# Tuning a nanobody against a PepSY domain-containing protein

The starting design is a 126-residue nanobody (VHH) with no reliably predicted way of sitting on its target, a PepSY domain-containing protein from Hyphomicrobiales. All structures and outcomes here are computed rather than measured, with each edit's effect inferred from a prediction of the interface.

The target, possibly one domain of the full protein: MTKMIPGLVLAVLLGAVPAQAQTKEPAVPPQNSLKLSEIIAKIEQRDQFRYISEIDWESEGYYDVIYYTSDKAKVEIKIDPVSGEPRM

The starting nanobody: EVQLVESGGGVVQPGGSLRLSCAASGFAFIDHAMYWYRQAAGIERELIASILQTGGANYVKSVKGRFTISRDNSENTMYLQMNSLRAEDTGLYYCAKTEIPDPFVIVLDDDSILYWGQGTLVTVSS

Here is the predicted structure of the unmutated complex.
């Protein structure tokens, strides 16, 4: 049984704000980028590396990585997606 | 021994400018990222700007566009140019370094900052 509820739609629409006003396509890594797994492997080889807590792709064209060291420092590094090397 | 000496603080009206300096000695300044922190009364110190040994700079959102961090490696000195100052910028400003000599790493937590200056007071009041 299909029931139409036309009157409910008006009340819900007045309270709803569309979330898709920000639907522009985000920037993506270049086609010649290393695989993310290769980038993670390079980060894991850094001195005193313990674990990654966060990795984000930034529309400015790099991965932003937050990781912890074995002496518990919280650090941030920006990684070029093509070379897998630190930038800046 | 490591020394970090801040200077350039003072009293300024809203909208005004100040330039802070941090004179560093006792370590290889060029091998370290350097940091500006500030502390308002009753609040924990907060990172506001950092600069890599190569000159790459980062800012927290509340100061981005108004403050400029820079360094002169030949003079072992870091600077903070503060423009468009607001009352909420009032506080004690510290320069800082870590023991980690990595040219590309920004240390995000206070526990890794082992050396602090004495601070220089900035007061923004009308």
């Amino acid at each position: 049984m299909t029931k139409m509820i036309p009157g409910l739609v008006l009340a819900v629409l007045l309270g709803a704000v569309p979330a898709q006003a920000q639907t522009k396509e985000p920037a993506v890594p270049p086609q010649n980028s290393l695989k993310l797994s290769e980038i993670i492997a390079k980060i894991e080889q850094r001195d005193q590396f313990r674990y990654i807590s966060e990795i984000d792709w930034e529309s400015e064209g790099y991965y932003d990585v937050i990781y912890y060291t074995s002496d518990k420092a919280k650090v941030e590094i920006k990684i070029d997606p093509v070379s897998g090397e630190p930038r800046m | 021994e490591v020394q970090l000496v801040e200077s350039g603080g003072g009293v300024v009206q809203p909208g005004g400018s100040l330039r802070l300096s941090c004179a560093a000695s006792g370590f290889a300044f060029i091998d370290h990222a350097m940091y500006w922190y500030r502390q308002a009364a009753g609040i924990e110190r907060e990172l506001i700007a950092s600069i890599l040994q190569t000159g790459g700079a980062n800012y927290v959102k509340s100061v981005k566009g108004r403050f400029t961090i820079s360094r002169d490696n030949s003079e072992n000195t870091m600077y903070l140019q503060m423009n468009s100052l607001r009352a909420e910028d009032t506080g004690l400003y510290y320069c800082a370094k870590t023991e980690i000599p990595d040219p590309f790493v920004i240390v995000l937590d206070d526990d890794s900052i082992l050396y602090w200056g004495q601070g220089t007071l900035v007061t923004v009041s009308s």

Residues are numbered sequentially along each chain, not by an antibody scheme. Each variant is built on and compared with the parent, the best design so far. Edits are always in the binder.

## The CDR3 and CDR1 loops

With P101L, in CDR3, the modelled interface improves greatly, and this variant becomes the parent. The nanobody now has a defined placement, yet its Leu101 makes no consistent contact with the target. Proline restricts the backbone, so replacing it may let the loop take a shape that suits neighbouring residues.

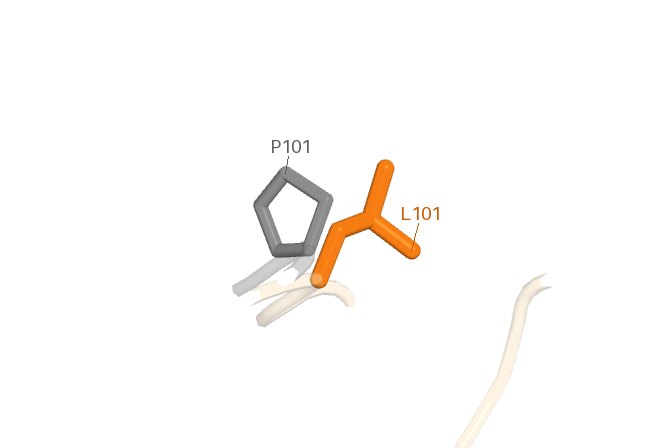
P101L, with the old side chain in gray and the new in orange; target residues, blue in other close-ups, are too distant to be drawn. These views use one predicted model apiece and draw its polar contacts as dashes; the text goes by what most predictions agree on, which may be fewer bonds.

F104V, further along CDR3, scores far below the parent and is dropped. Like the binder's Phe104, valine rests against target Ile77, Pro86 and Met88, but binder Asp109 loses its hydrogen bond to the backbone of target Lys74. The smaller side chain probably fills this nonpolar patch less well, with effects that spread along the loop.

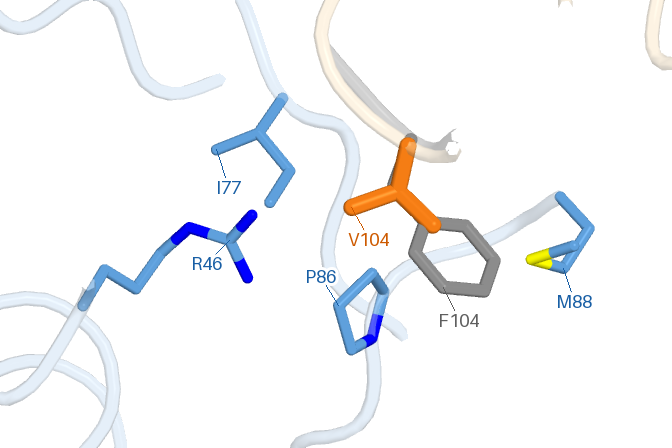
F104V beside target Arg46, Ile77, Pro86 and Met88.

H32Y, in CDR1, leaves predicted affinity about the same, so the parent keeps His32. Neither histidine nor tyrosine engages the target steadily, and the larger ring appears to have nothing to gain here.

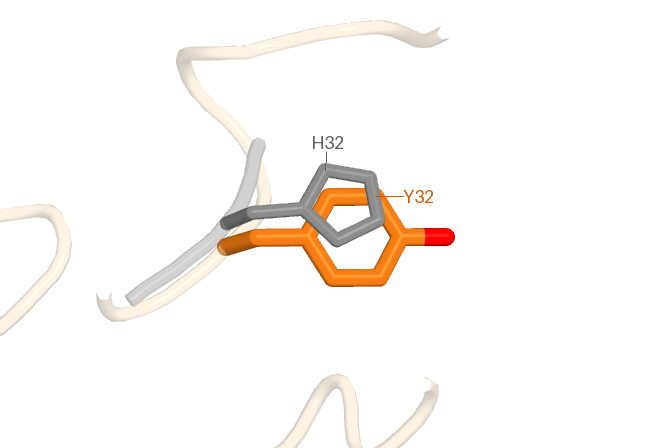
H32Y, with no target residue near enough to draw.

## The CDR2 and CDR1 loops

The CDR2 variant T54S is expected to be a stronger binder, and the edit is carried forward. Both threonine and serine lie against target Met88. Serine keeps the hydroxyl and sheds a methyl group, which may ease a tight fit, although the unchanged contact does not establish this.

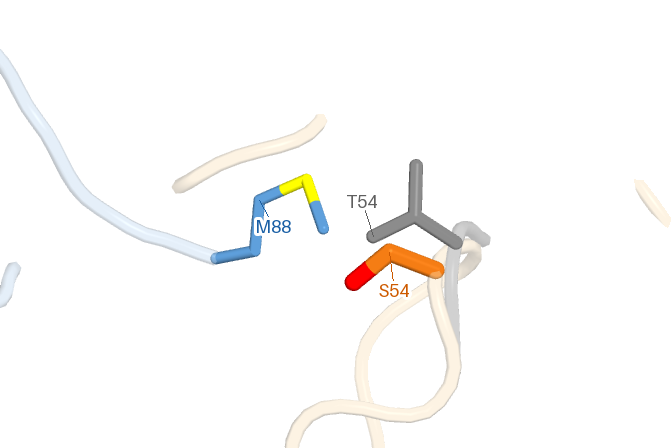
T54S next to target Met88.

The predicted effect of I30S, in CDR1, is roughly neutral, and the edit is not kept. Exchanging a hydrophobic side chain for a small polar one is a substantial chemical change, but neither residue has a lasting partner on the target.

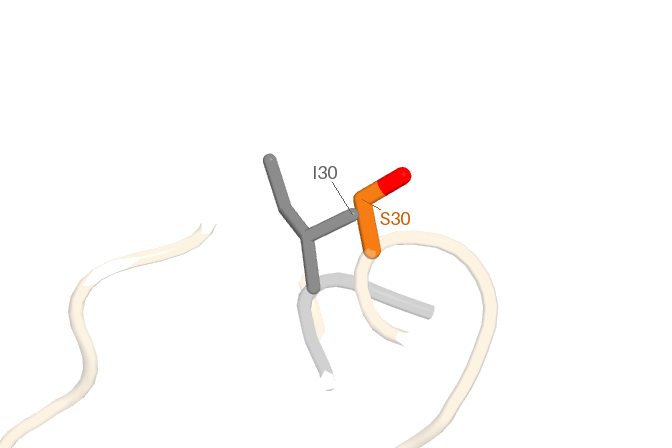
I30S, with no target residue within drawing range.

N58L, in CDR2, lowers predicted affinity and is set aside. The binder's Asn58 only grazes target Glu76 and Lys78, whereas leucine settles against Glu76 alone. These charged neighbours probably prefer an amide, which can form hydrogen bonds, to a hydrocarbon of similar size. Closer packing need not help when the chemistry is mismatched.

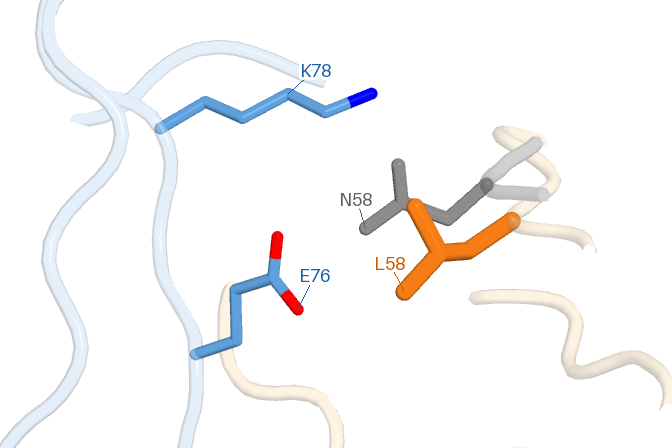
N58L with target Glu76 and Lys78.

## The middle of CDR3 and the surface around target Met88

V105Y, in CDR3, scores about level with the parent, which retains Val105. Valine touches target Val75, while tyrosine also reaches Tyr67 and Ile77 on the target's strands. There is evidently room for a ring, but the wider contact brings no clear predicted benefit.

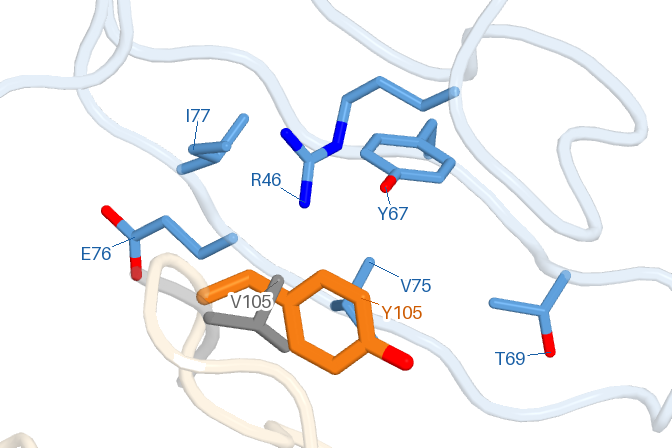
V105Y among target Arg46, Tyr67, Thr69, Val75, Glu76 and Ile77.

With F104Y, the modelled interface neither improves nor deteriorates appreciably, and the binder's Phe104 stays. Both rings lie against target Ile77, Pro86, Arg87 and Met88. Taken with the valine variant, this suggests that the patch needs a broad side chain and tolerates an added hydroxyl.

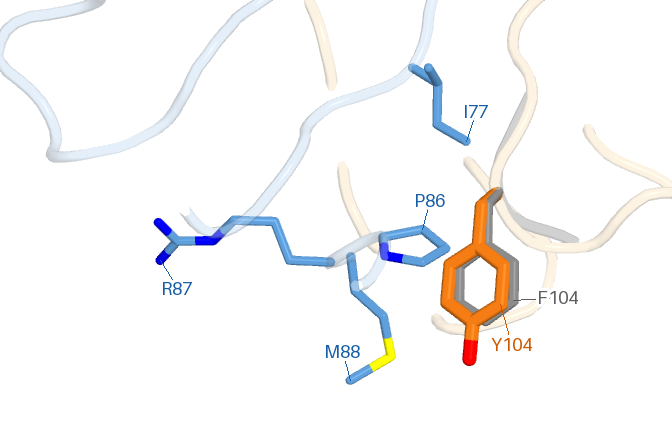
F104Y with target Ile77, Pro86, Arg87 and Met88.

S54F, back in CDR2, is expected to give a weaker binder and is not adopted. The parent's Ser54 touches target Met88, but phenylalanine finds no stable contact. Serine ranks above both threonine and phenylalanine here, consistent with a position that has little room beside the methionine.

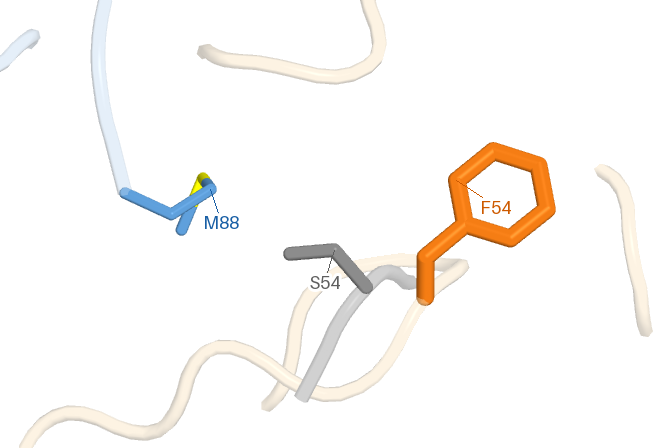
S54F and target Met88.

D102Y, in CDR3, has a strongly negative predicted effect, so the parent stands. The binder's Asp102 forms a salt bridge with Arg46, in a target loop. Tyrosine removes the negative charge and adds bulk, and the nanobody can no longer be placed with confidence. The charge pair may help to fix the orientation of CDR3.

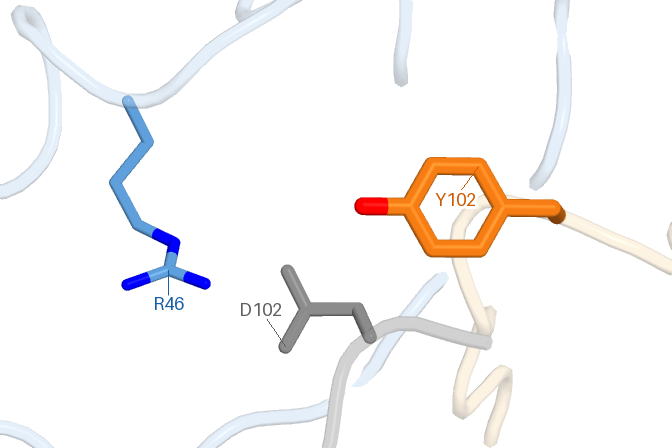
D102Y near target Arg46, with the variant laid onto the parent's pose.

For F104I, predicted affinity is much lower, and the edit is discarded. Where the binder's Phe104 covers target Ile77, Pro86, Arg87 and Met88, the isoleucine variant has no dependable binding arrangement. Hydrophobicity alone seems insufficient: valine and isoleucine, both branched close to the backbone, fare poorly, while the two flat aromatic rings perform alike.

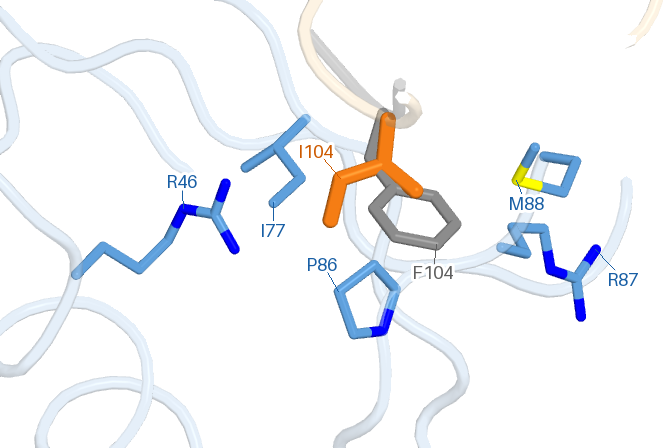
F104I with target Arg46, Ile77, Pro86, Arg87 and Met88.

## The C-terminal side of CDR3 and the strand around target Lys74

D109N makes little difference to predicted affinity and is not carried forward. The binder's Asp109 sits against target Ala73 and Lys74 and hydrogen bonds to the Lys74 backbone. Asparagine preserves all of this and adds a hydrogen bond to the backbone of target Lys72. Shape and hydrogen bonding therefore appear to matter more here than charge.

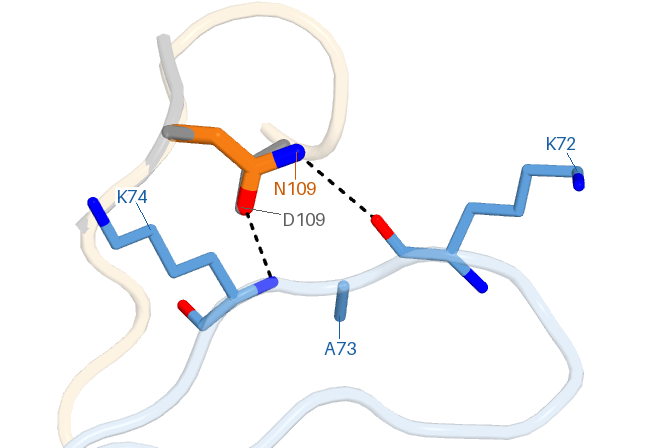
D109N alongside target Lys72, Ala73 and Lys74.

Under L108K, the modelled interface deteriorates sharply, and the parent keeps Leu108. Leucine nestles against target Ile66, Lys74, Val75 and Glu76, with a main-chain hydrogen bond to Lys74. Lysine retains most of this and gains a salt bridge to target Glu76, but it loses Ile66, and binder Asp109 comes away from target Ala73. The new charge pair apparently cannot make up for the nonpolar packing it replaces.

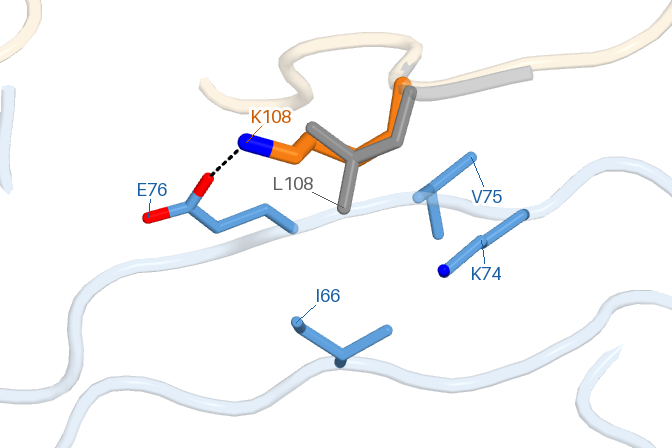
L108K with target Ile66, Lys74, Val75 and Glu76.

L114D, near the base of CDR3, scores above the parent and replaces it. Neither leucine nor aspartate is in steady touch with the target, so the contacts do not explain the gain. An indirect effect on loop shape or overall charge is possible.

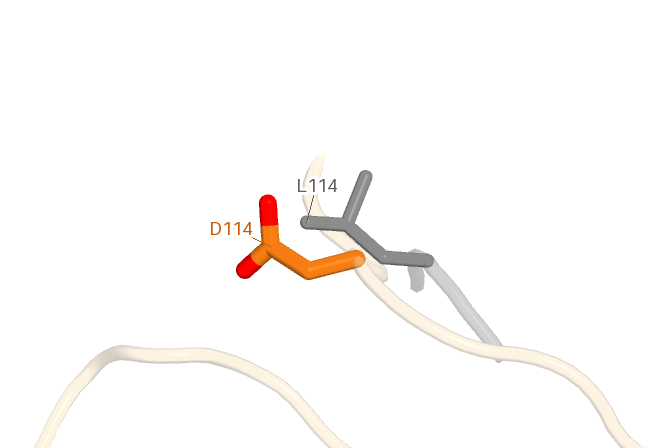
L114D, with no target residue close enough to appear.

V107E is predicted to make a far weaker binder and is left behind. The parent's Val107 only brushes target Lys74 and Val75. Glutamate lies against Lys74, forming both a salt bridge and a main-chain hydrogen bond with it, and the nanobody shifts. Binder Phe104 gains a main-chain hydrogen bond to target Glu76, and binder Ile106 gains one to target Lys74, along with packing there.

In exchange, binder Leu52 leaves target Met88, binder Phe104 leaves target Arg87, and binder Asn58 loses the hydrogen bond it makes to target Lys78 in this parent. A locally attractive pairing seems to draw the loop into an alignment that suits the rest of the interface less well.

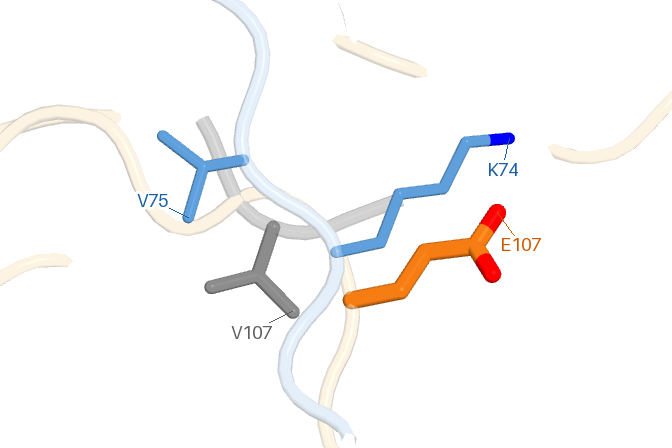
V107E beside target Lys74 and Val75.

D109F scores far below the parent and is rejected. Phenylalanine touches target Tyr68 and Lys74, giving up aspartate's contact with target Ala73 and its hydrogen bond to the Lys74 backbone. Since asparagine is tolerated, the likely cause is the loss of a compact hydrogen-bonding group, more than the loss of charge.

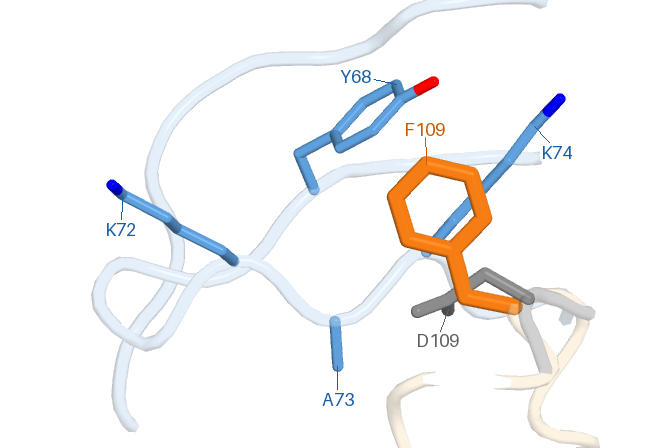
D109F with target Tyr68, Lys72, Ala73 and Lys74.

## The interface as a whole

The best design is P101L/T54S/L114D, which scores far above the start and has a confidently predicted interface. Of its edited residues, only Ser54 steadily touches the target.

Its sequence: EVQLVESGGGVVQPGGSLRLSCAASGFAFIDHAMYWYRQAAGIERELIASILQSGGANYVKSVKGRFTISRDNSENTMYLQMNSLRAEDTGLYYCAKTEILDPFVIVLDDDSIDYWGQGTLVTVSS

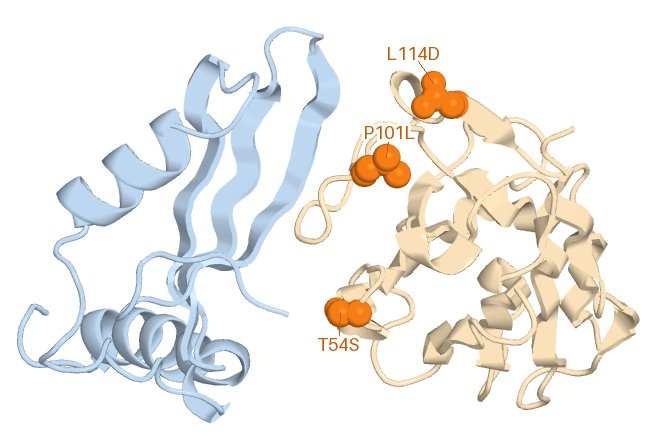
The whole complex, with the target in pale blue, the binder in pale orange and the P101L/T54S/L114D side chains as orange spheres.

The predictions favor a binder whose CDR3 runs along the target strand from Lys72 to Lys78. Binder Ile106 and Leu108 make main-chain hydrogen bonds to target Glu76 and Lys74 respectively, while binder Val105 and Ser112 rest on target Val75 and Ala73. The side chains that appear to carry this loop are an aspartate at 102 facing target Arg46, an aromatic ring at 104 over target Ile77 and Pro86, a nonpolar leucine at 108 reaching target Ile66, and an aspartate or asparagine at 109 bonding to the target backbone.

In CDR2, the predictions favor a small residue at 54, which joins binder Leu52 against target Met88, and a polar asparagine at 58 near target Lys78. Away from direct contact, they prefer leucine to proline at binder position 101 and aspartate to leucine at 114. The binder changes they disfavor are branched aliphatic residues at 104, bulky rings at 54, 102 or 109, leucine at 58, and glutamate at 107 or lysine at 108, where a new salt bridge comes at the expense of existing contacts.